The target was the ribosomal processing cysteine protease Prp from a Clostridiales bacterium.

Target sequence: MVKVIIFTNRGILRGFSISGHAGSAAAGKDIVCAAVSSAAYLVANTITDVIGIKAQPKVDEATMCLKLTKEKSIKAQVILKGFALHIKELEKAHPKNIKVIYGGVKNA

Starting nanobody, numbered straight along the chain rather than by an antibody scheme: QVQLQESGGGLVQAGGSLRLSCAVSGISSDIDVLYWYRQAPGKQRELVAIITRDGTTDYADSAKGRFTISRDNTKNTVYLQMDNLKPEDTAVYYCNAFVDNGFYWGQGTQVTVSS

Computed backbone of the complex, before any changes:
């Protein structure tokens, strides 16, 4: 199962994390991992190379994570909201393979 | 330098319990996300549990109802309470943290569940 965390702080989206079993050999699960990863890279590349916000997504074999500062995230709300909507729609289509979690990145 | 240190692994009989700890040091802010992963011999590393900065938790299906992730904000330590352990839970358990805009891994702690 792919776990997608949408980082939030007081109604502002701050980024995301994608984690879970990326190396699964299950054909349906591989397609789902590819769909989530493709959406994540589209969002990250739009933020860094189209909008021009200086940020570095962190990626290893198991996890991809992007967290923006509060100021930078305000400039990226449209694309981050689009990502959140898109991933929620993927979760509806693949409820056994994707779970979306909203997690606060600040205790206020 | 950010460092993660797992502890609390060991040998336990089936049906028993263990509490794993992940102590995080060298950080300038609170942990944004902490993940517990495990890897059994010959298998791929799998996600077990997640805790976010605000205390939101999530679990793999194999862990639901048996494992509990929690954190102690005063010690920068995250725990994995593992109850009703089964031989299938035998693995090296790793903590992985996203903190100070970076990923960090511990070295792992062995959990062995005998029948």

Every structure here was computed, and the effect of each replacement was inferred from a model's assessment of the interface, not measured.

## Mutant 1

We begin with two replacements in the nanobody's CDR2, Asp54 to Pro and Thr56 to Leu. Predicted binding was greatly reduced against the starting design, our first template. Asp54 had hydrogen-bonded to the backbone of the target's Gly104, while Thr56 only grazed the neighboring strand. Proline cannot make that bond, a possible cause, but the model found no reliable placement to examine.

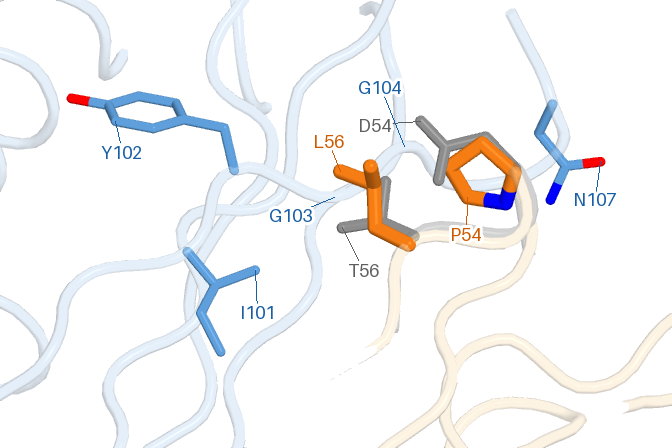
Asp54 to Pro and Thr56 to Leu near the target's Ile101 to Gly104, with old side chains gray, new ones orange and target residues blue. Only one of the repeated predictions is pictured each time, with dashes for its possible hydrogen bonds; the text follows the consensus of the predictions, so the two can differ.

## Mutant 2

Asp32 to Thr, in CDR1, was predicted to be harmless but no real help. The aspartate had formed a salt bridge with the target's Lys67. Threonine hydrogen-bonded to that lysine and also touched the target's Phe7, which perhaps made up for the missing charge. The template kept Asp32.

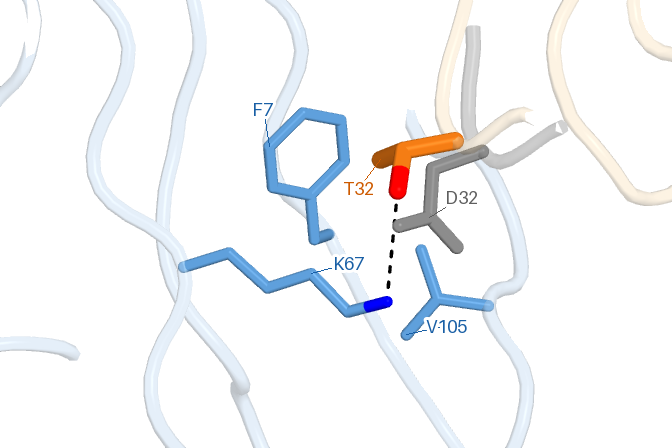
Asp32 to Thr beside the target's Phe7 and Lys67.

## Mutant 3

Now to CDR3, with Phe98 to Val and Phe103 to Glu. This mutant was far less likely to bind, by the model, which could not position it with confidence. Both rings had rested on the target's Cys65 and Lys58, and Phe98 also reached its Phe7. Shrinking one and charging the other probably stripped away too much hydrophobic cover.

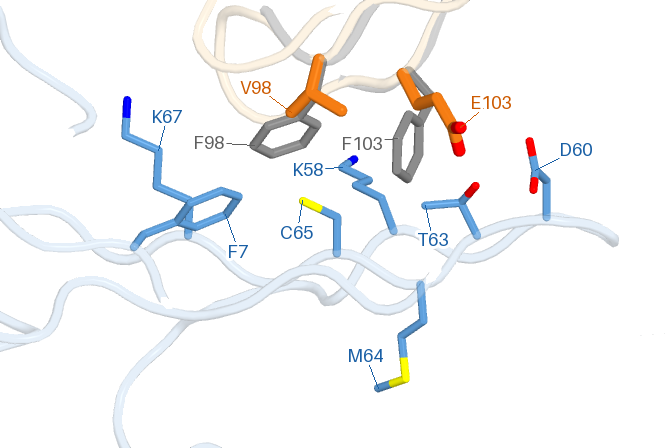
Phe98 to Val and Phe103 to Glu, laid onto the template's pose, near the target's Phe7, Lys58 and Cys65.

## Mutant 4

Ile50 to Tyr, alone in CDR2, was predicted to be very harmful. Isoleucine had lain against the target's Lys3, whose long carbon chain can partner a nonpolar group. No trustworthy complex emerged with tyrosine, so we can only suspect that its rigid ring and hydroxyl fitted this space poorly.

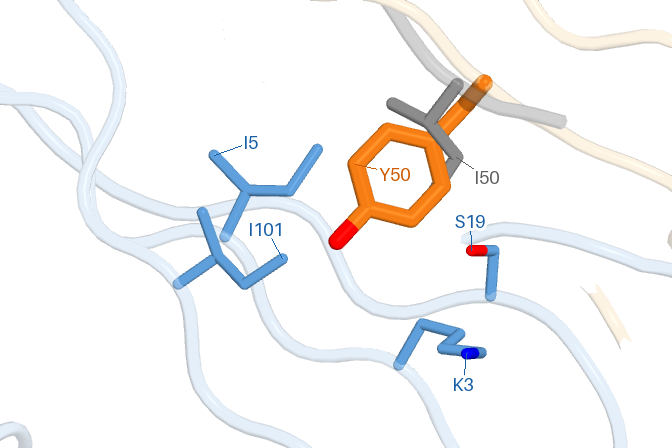
Ile50 to Tyr among the target's Lys3, Ile5, Ser19 and Ile101.

## Mutant 5

With Thr56 to Asn in CDR2, predicted binding improved. Where threonine had merely brushed the target, asparagine hydrogen-bonded to the backbone of its Tyr102. The amide reaches slightly farther, and presumably that suited an exposed stretch of strand. Elsewhere, a few packing contacts faded, while the nanobody's Asp30 gained a salt bridge to the target's Lys106 and its Asn101 met the target's Lys58. This mutant became the template.

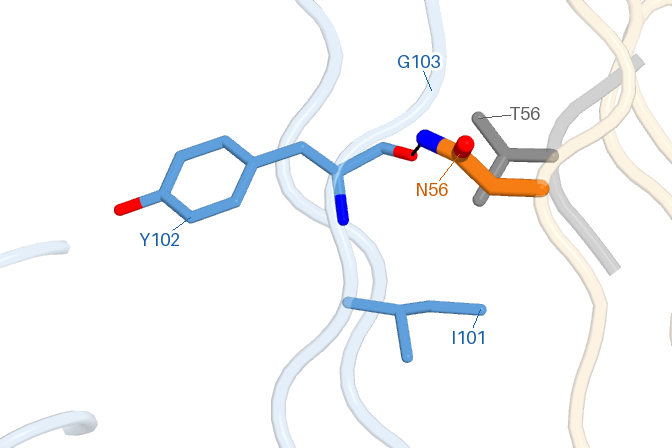
Thr56 to Asn alongside the target's Ile101, Tyr102 and Gly103.

## Mutant 6

Next came Val33 to Phe in CDR1 and Thr52 to Tyr in CDR2. Together they sharply reduced predicted binding and left the arrangement uncertain. Both original side chains had sat on the target's Ile5, with Val33 also against its Phe7 and Thr52 against its Gly103. Aromatic rings may have crowded this snug patch, though neither was tested separately.

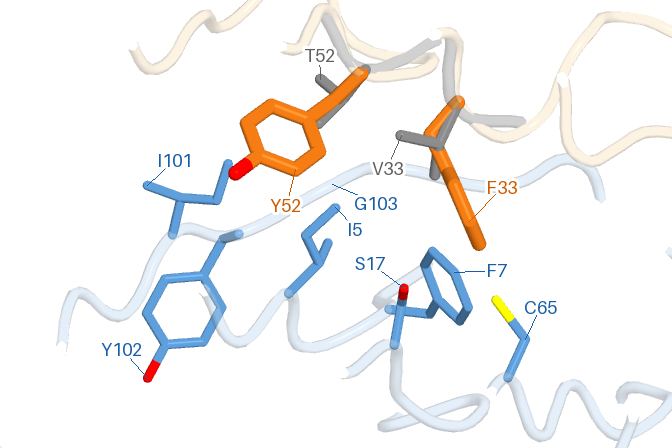
Val33 to Phe and Thr52 to Tyr, laid onto the template's pose, by the target's Ile5, Phe7 and Gly103.

## Mutant 7

Arg53 to Tyr and Asn56 to Pro, both in CDR2, left predicted binding about unchanged. Tyrosine covered the target's Gly104, Val105 and Lys106 as arginine had, but without the hydrogen bond to the Gly104 backbone. Proline gave up the bond to the target's Tyr102. So neither bond seemed indispensable; removing a positive charge near Lys106 may have offset the losses. The template stood.

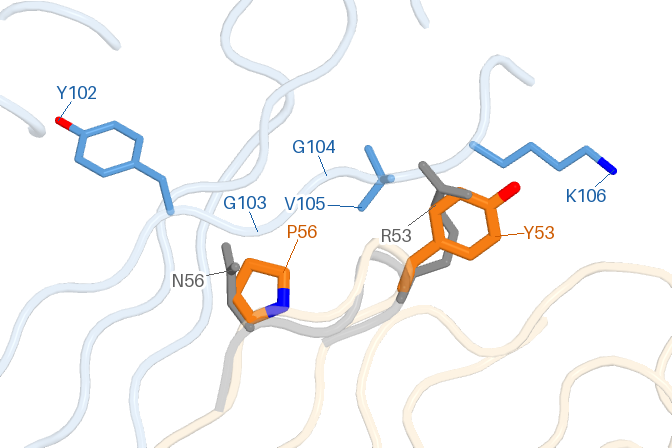
Arg53 to Tyr and Asn56 to Pro along the target's Tyr102 to Lys106.

## Mutant 8

Back in CDR1, Tyr35 to Ala made the nanobody much less likely to bind, by the model. The tyrosine had hydrogen-bonded to the target's Ser17. Alanine removed both hydroxyl and ring, probably leaving a hollow over the target's strands, and no dependable binding arrangement was found.

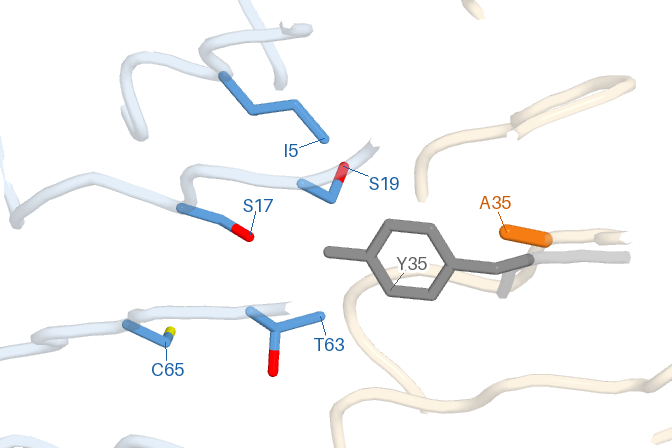
Tyr35 to Ala facing the target's Ile5, Ser17, Ser19 and Thr63.

## Mutant 9

Ser29 to Gly in CDR1, together with Asn56 to Gly in CDR2, was predicted to be very harmful. Position 29 had no lasting contact before or after, and Gly56 lost the bond to the target's Tyr102. Since the mutant carrying Pro56 had managed without that bond, the contacts alone did not explain the drop. Glycines may have made the loops too flexible.

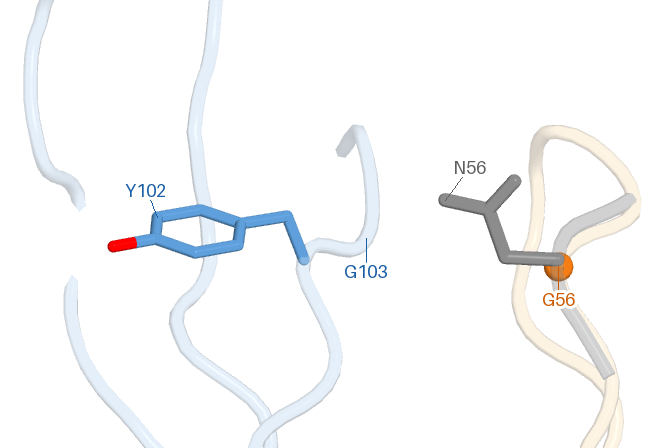
Asn56 to Gly next to the target's Tyr102 and Gly103.

## Mutant 10

What about Tyr35 to Phe, in CDR1? Predicted binding was reduced, though less severely than with alanine. The ring settled against the target's Ile5 and Ser19 but could no longer hydrogen-bond to its Ser17. Taken together, these mutants suggested that ring and hydroxyl each contributed. Tyr35 stayed.

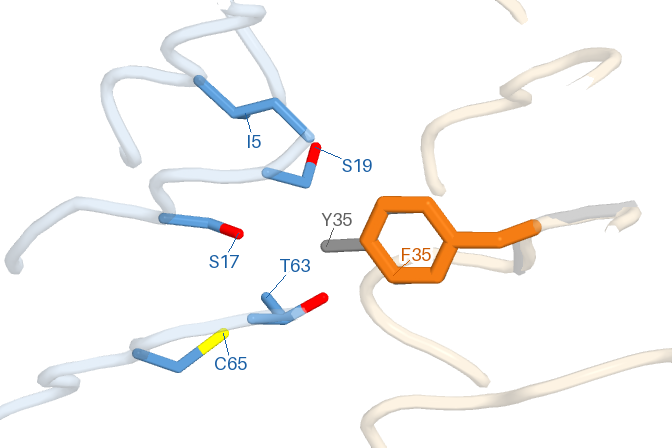
Tyr35 to Phe near the target's Ile5, Ser17 and Ser19.

## Mutant 11

Asp32 to Thr returned, now on the template carrying Asn56, and predicted binding was essentially unchanged. Once more the salt bridge with the target's Lys67 gave way to a hydrogen bond, with added packing on its Phe7. A short polar side chain seemed sufficient here, but the replacement was not kept.

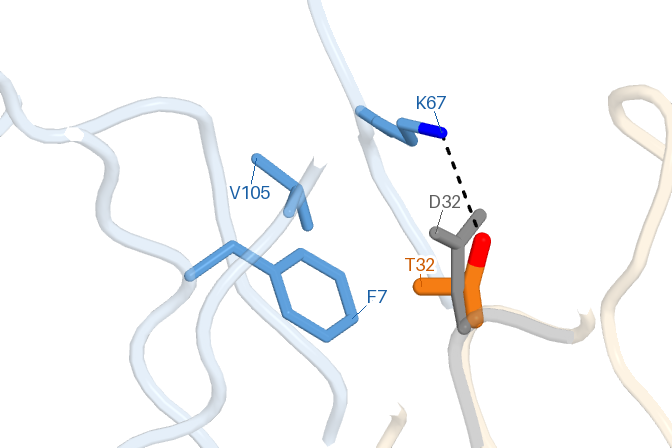
Asp32 to Thr with the target's Phe7, Lys67 and Val105.

## Mutant 12

Asn101 to Asp, in CDR3, was less likely to bind, by the model. Asparagine had leaned on the target's Lys58, so you might expect an acid to do well. Yet aspartate only skimmed the target's Lys58 and Lys67, forming no salt bridge. A nearby opposite charge was apparently not enough without the reach or orientation to pair with it.

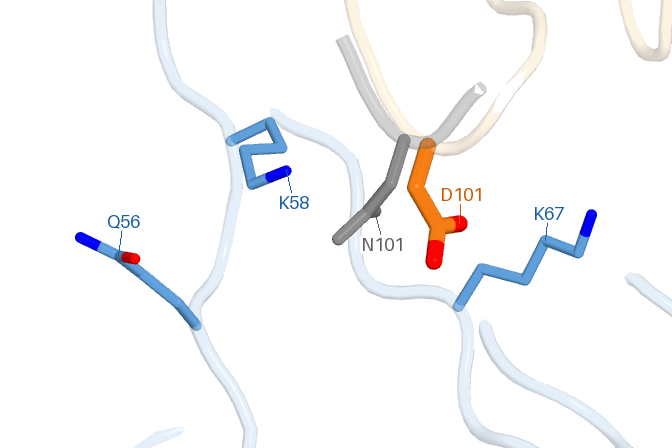
Asn101 to Asp near the target's Gln56, Lys58 and Lys67.

## Mutant 13

Combining Asp32 to Glu in CDR1 with Asn56 to Met in CDR2 greatly reduced predicted binding. The model offered no convincing complex. Glutamate kept the charge that had paired with the target's Lys67 but added length, while methionine put a long nonpolar chain where an amide had met the target's Tyr102 backbone. Either could have been too long for its site.

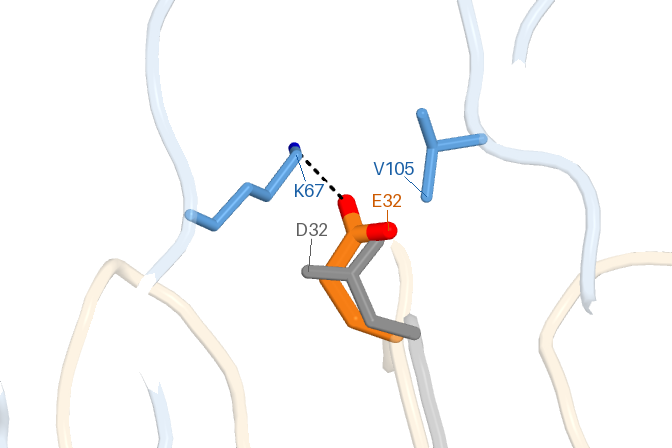
Asp32 to Glu beside the target's Lys67 and Val105.

## Mutant 14

The CDR2 pair Arg53 to Ser and Asp54 to Glu was predicted to be harmful. Serine retained a hydrogen bond to the target's Gly104 backbone but lost arginine's packing from there to Lys106. Glutamate touched Gly104 without aspartate's hydrogen bond, and the nanobody's Asn56 also let go of the target's Tyr102. The loop as a whole seemed to fit less closely.

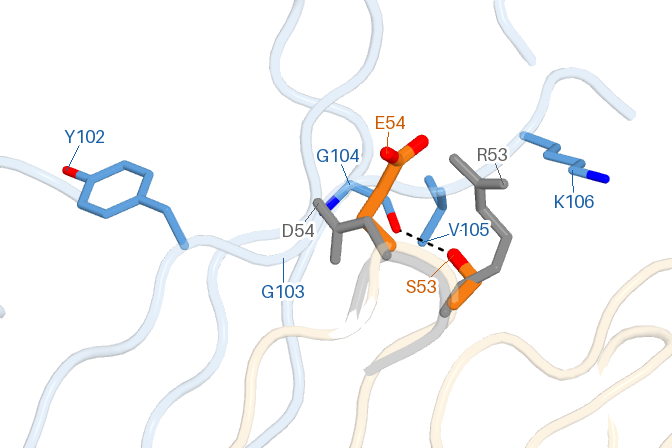
Arg53 to Ser and Asp54 to Glu along the target's Tyr102 to Lys106.

## Mutant 15

Here Tyr35 to Phe in CDR1 came with Gly102 to Glu in CDR3, and the mutant was more likely to bind, by the model. Phe35 touched the target's Ile5 and again lacked the bond to its Ser17. The nanobody's Gly102 had made no steady contact, whereas glutamate lay against the target's Lys58 and formed a salt bridge with it. Because Phe35 alone had hurt this same template, the gain most likely came from Glu102. Both replacements entered the new template.

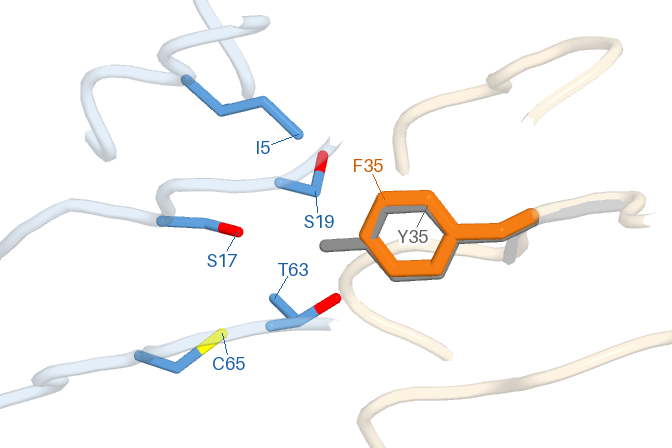
Tyr35 to Phe opposite the target's Ile5, Ser17 and Ser19.

## Mutant 16

Phe35 to Tyr, a reversal in CDR1, was joined by Phe103 to Leu in CDR3. The pair was predicted to be helpful. Tyr35 regained its hydrogen bond to the target's Ser17 and packed against its Ser19 and Thr63. Leu103 no longer touched the target's Asp60 but still covered its Lys58, Val59, Thr63 and Cys65. The restored hydroxyl could account for the gain, so leucine appeared compatible, with no proof of a benefit of its own. This became the template.

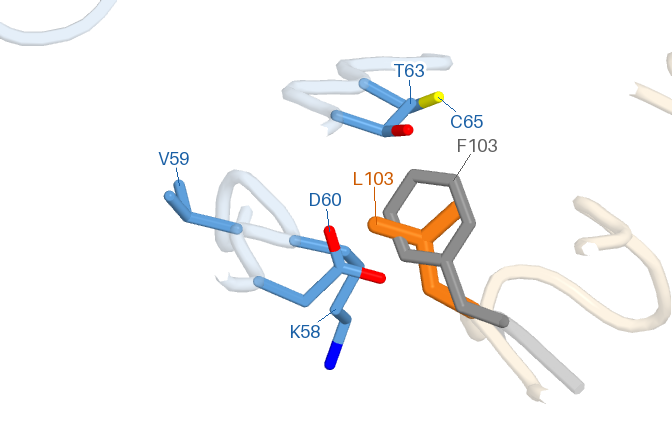
Phe103 to Leu against the target's Lys58, Val59, Asp60, Thr63 and Cys65.

## Mutant 17

Predicted binding fell with Ile50 to Phe and Asp54 to Pro, both in CDR2. Phenylalanine kept isoleucine's contacts with the target's Lys3 and Ile101 and added its Ile5. Proline rested on the target's Gly103 and Gly104 but lacked the hydrogen bond to the latter's backbone. That loss, or strain from the larger ring, may have outweighed the extra packing.

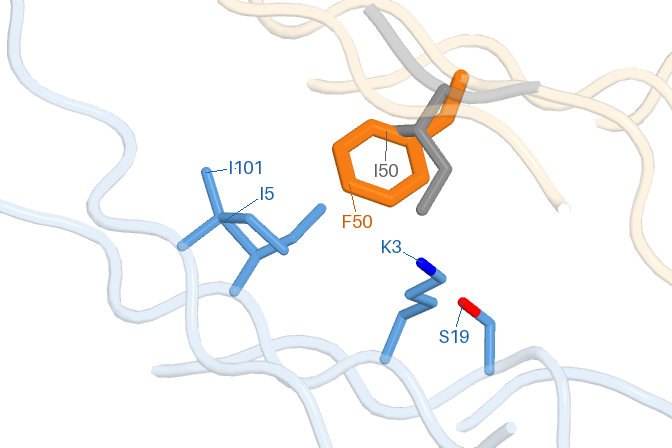
Ile50 to Phe among the target's Lys3, Ile5 and Ile101.

## Mutant 18

Val33 to Pro in CDR1 and Asn96 to Ser in CDR3 made the nanobody far less likely to bind, by the model, and its position was left unresolved. Val33 had covered the target's Ile5 and Phe7, and Asn96 had hydrogen-bonded to its Asp60 and Thr63. Proline could have distorted the backbone, and serine may have been too short to bridge those partners.

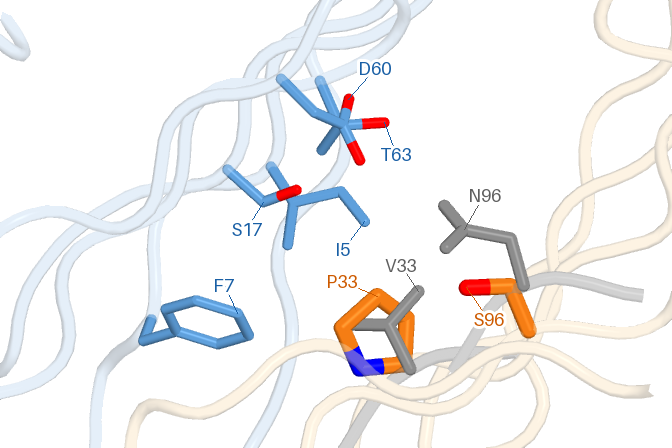
Val33 to Pro and Asn96 to Ser near the target's Ile5, Phe7, Asp60 and Thr63.

## Mutant 19

With Tyr35 to Ser in CDR1 and Asp54 to Tyr in CDR2, predicted binding dropped steeply. Serine had a hydroxyl but made no lasting contact, presumably falling short of the target's Ser17. Tyr54 lay on the target's Gly104 and Val105 without the backbone hydrogen bond. The framework's Tyr37 also lost its bonds to the target's Ala62 and Thr63, suggesting a wider disturbance. Neither replacement was kept.

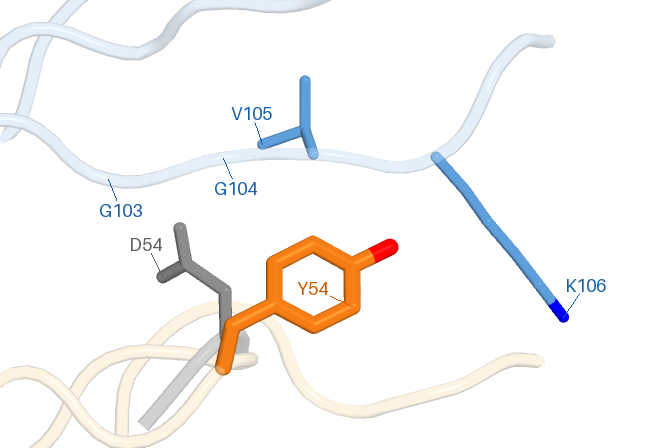
Asp54 to Tyr beside the target's Gly103 to Lys106.

## What the predictions favor

The best design was mutant 16, carrying Thr56 to Asn, Gly102 to Glu and Phe103 to Leu. By the model, it was far more likely to bind than the starting nanobody, and its interface was confidently predicted.

Final sequence: QVQLQESGGGLVQAGGSLRLSCAVSGISSDIDVLYWYRQAPGKQRELVAIITRDGNTDYADSAKGRFTISRDNTKNTVYLQMDNLKPEDTAVYYCNAFVDNELYWGQGTQVTVSS

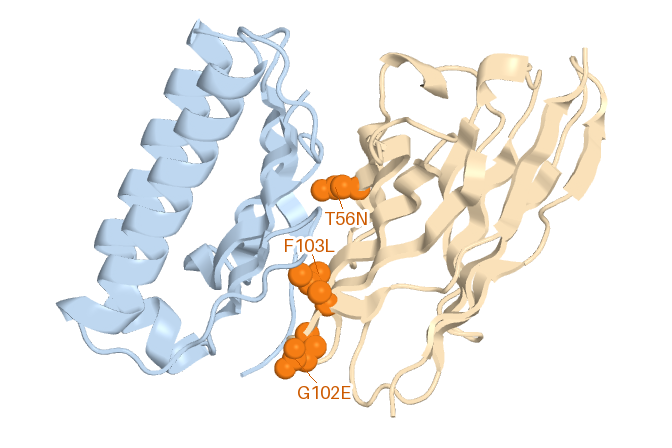
The final complex, with the target pale blue, the nanobody pale orange and the side chains that differ from the start as orange spheres.

At the center, the predictions favored the nanobody's Tyr35, with a ring to fill space and a hydroxyl to reach the target's Ser17. Around it they favored compact side chains, Val33, Ile50 and Thr52, over the target's Lys3, Ile5, Phe7 and Ile101. The target's Cys65 region suited hydrophobic cover from Phe98 and from leucine or phenylalanine at 103. Beside these, the nanobody's Asn96 and the framework's Tyr37 and Trp105 supplied hydrogen bonds around the target's Asp60 and Thr63.

At the rim, the predictions favored short polar side chains meeting the target's backbone: Asp54 at its Gly104 and Asn56 at its Tyr102. They also favored an acid placed to reach the target's Lys58, as the nanobody's Glu102 did and its Asp101 did not. The nanobody's Asp58 paired with the target's Lys3 and Lys99, though it was never varied, and position 32 accepted aspartate or threonine.

The predictions argued most directly against shrinking Tyr35 or putting tyrosine at 50. From paired replacements, and so less certainly, they also discouraged rings at 33 and 52, giving up Asp54, glycine or long nonpolar chains at 56, and thinning the hydrophobic cover of CDR3.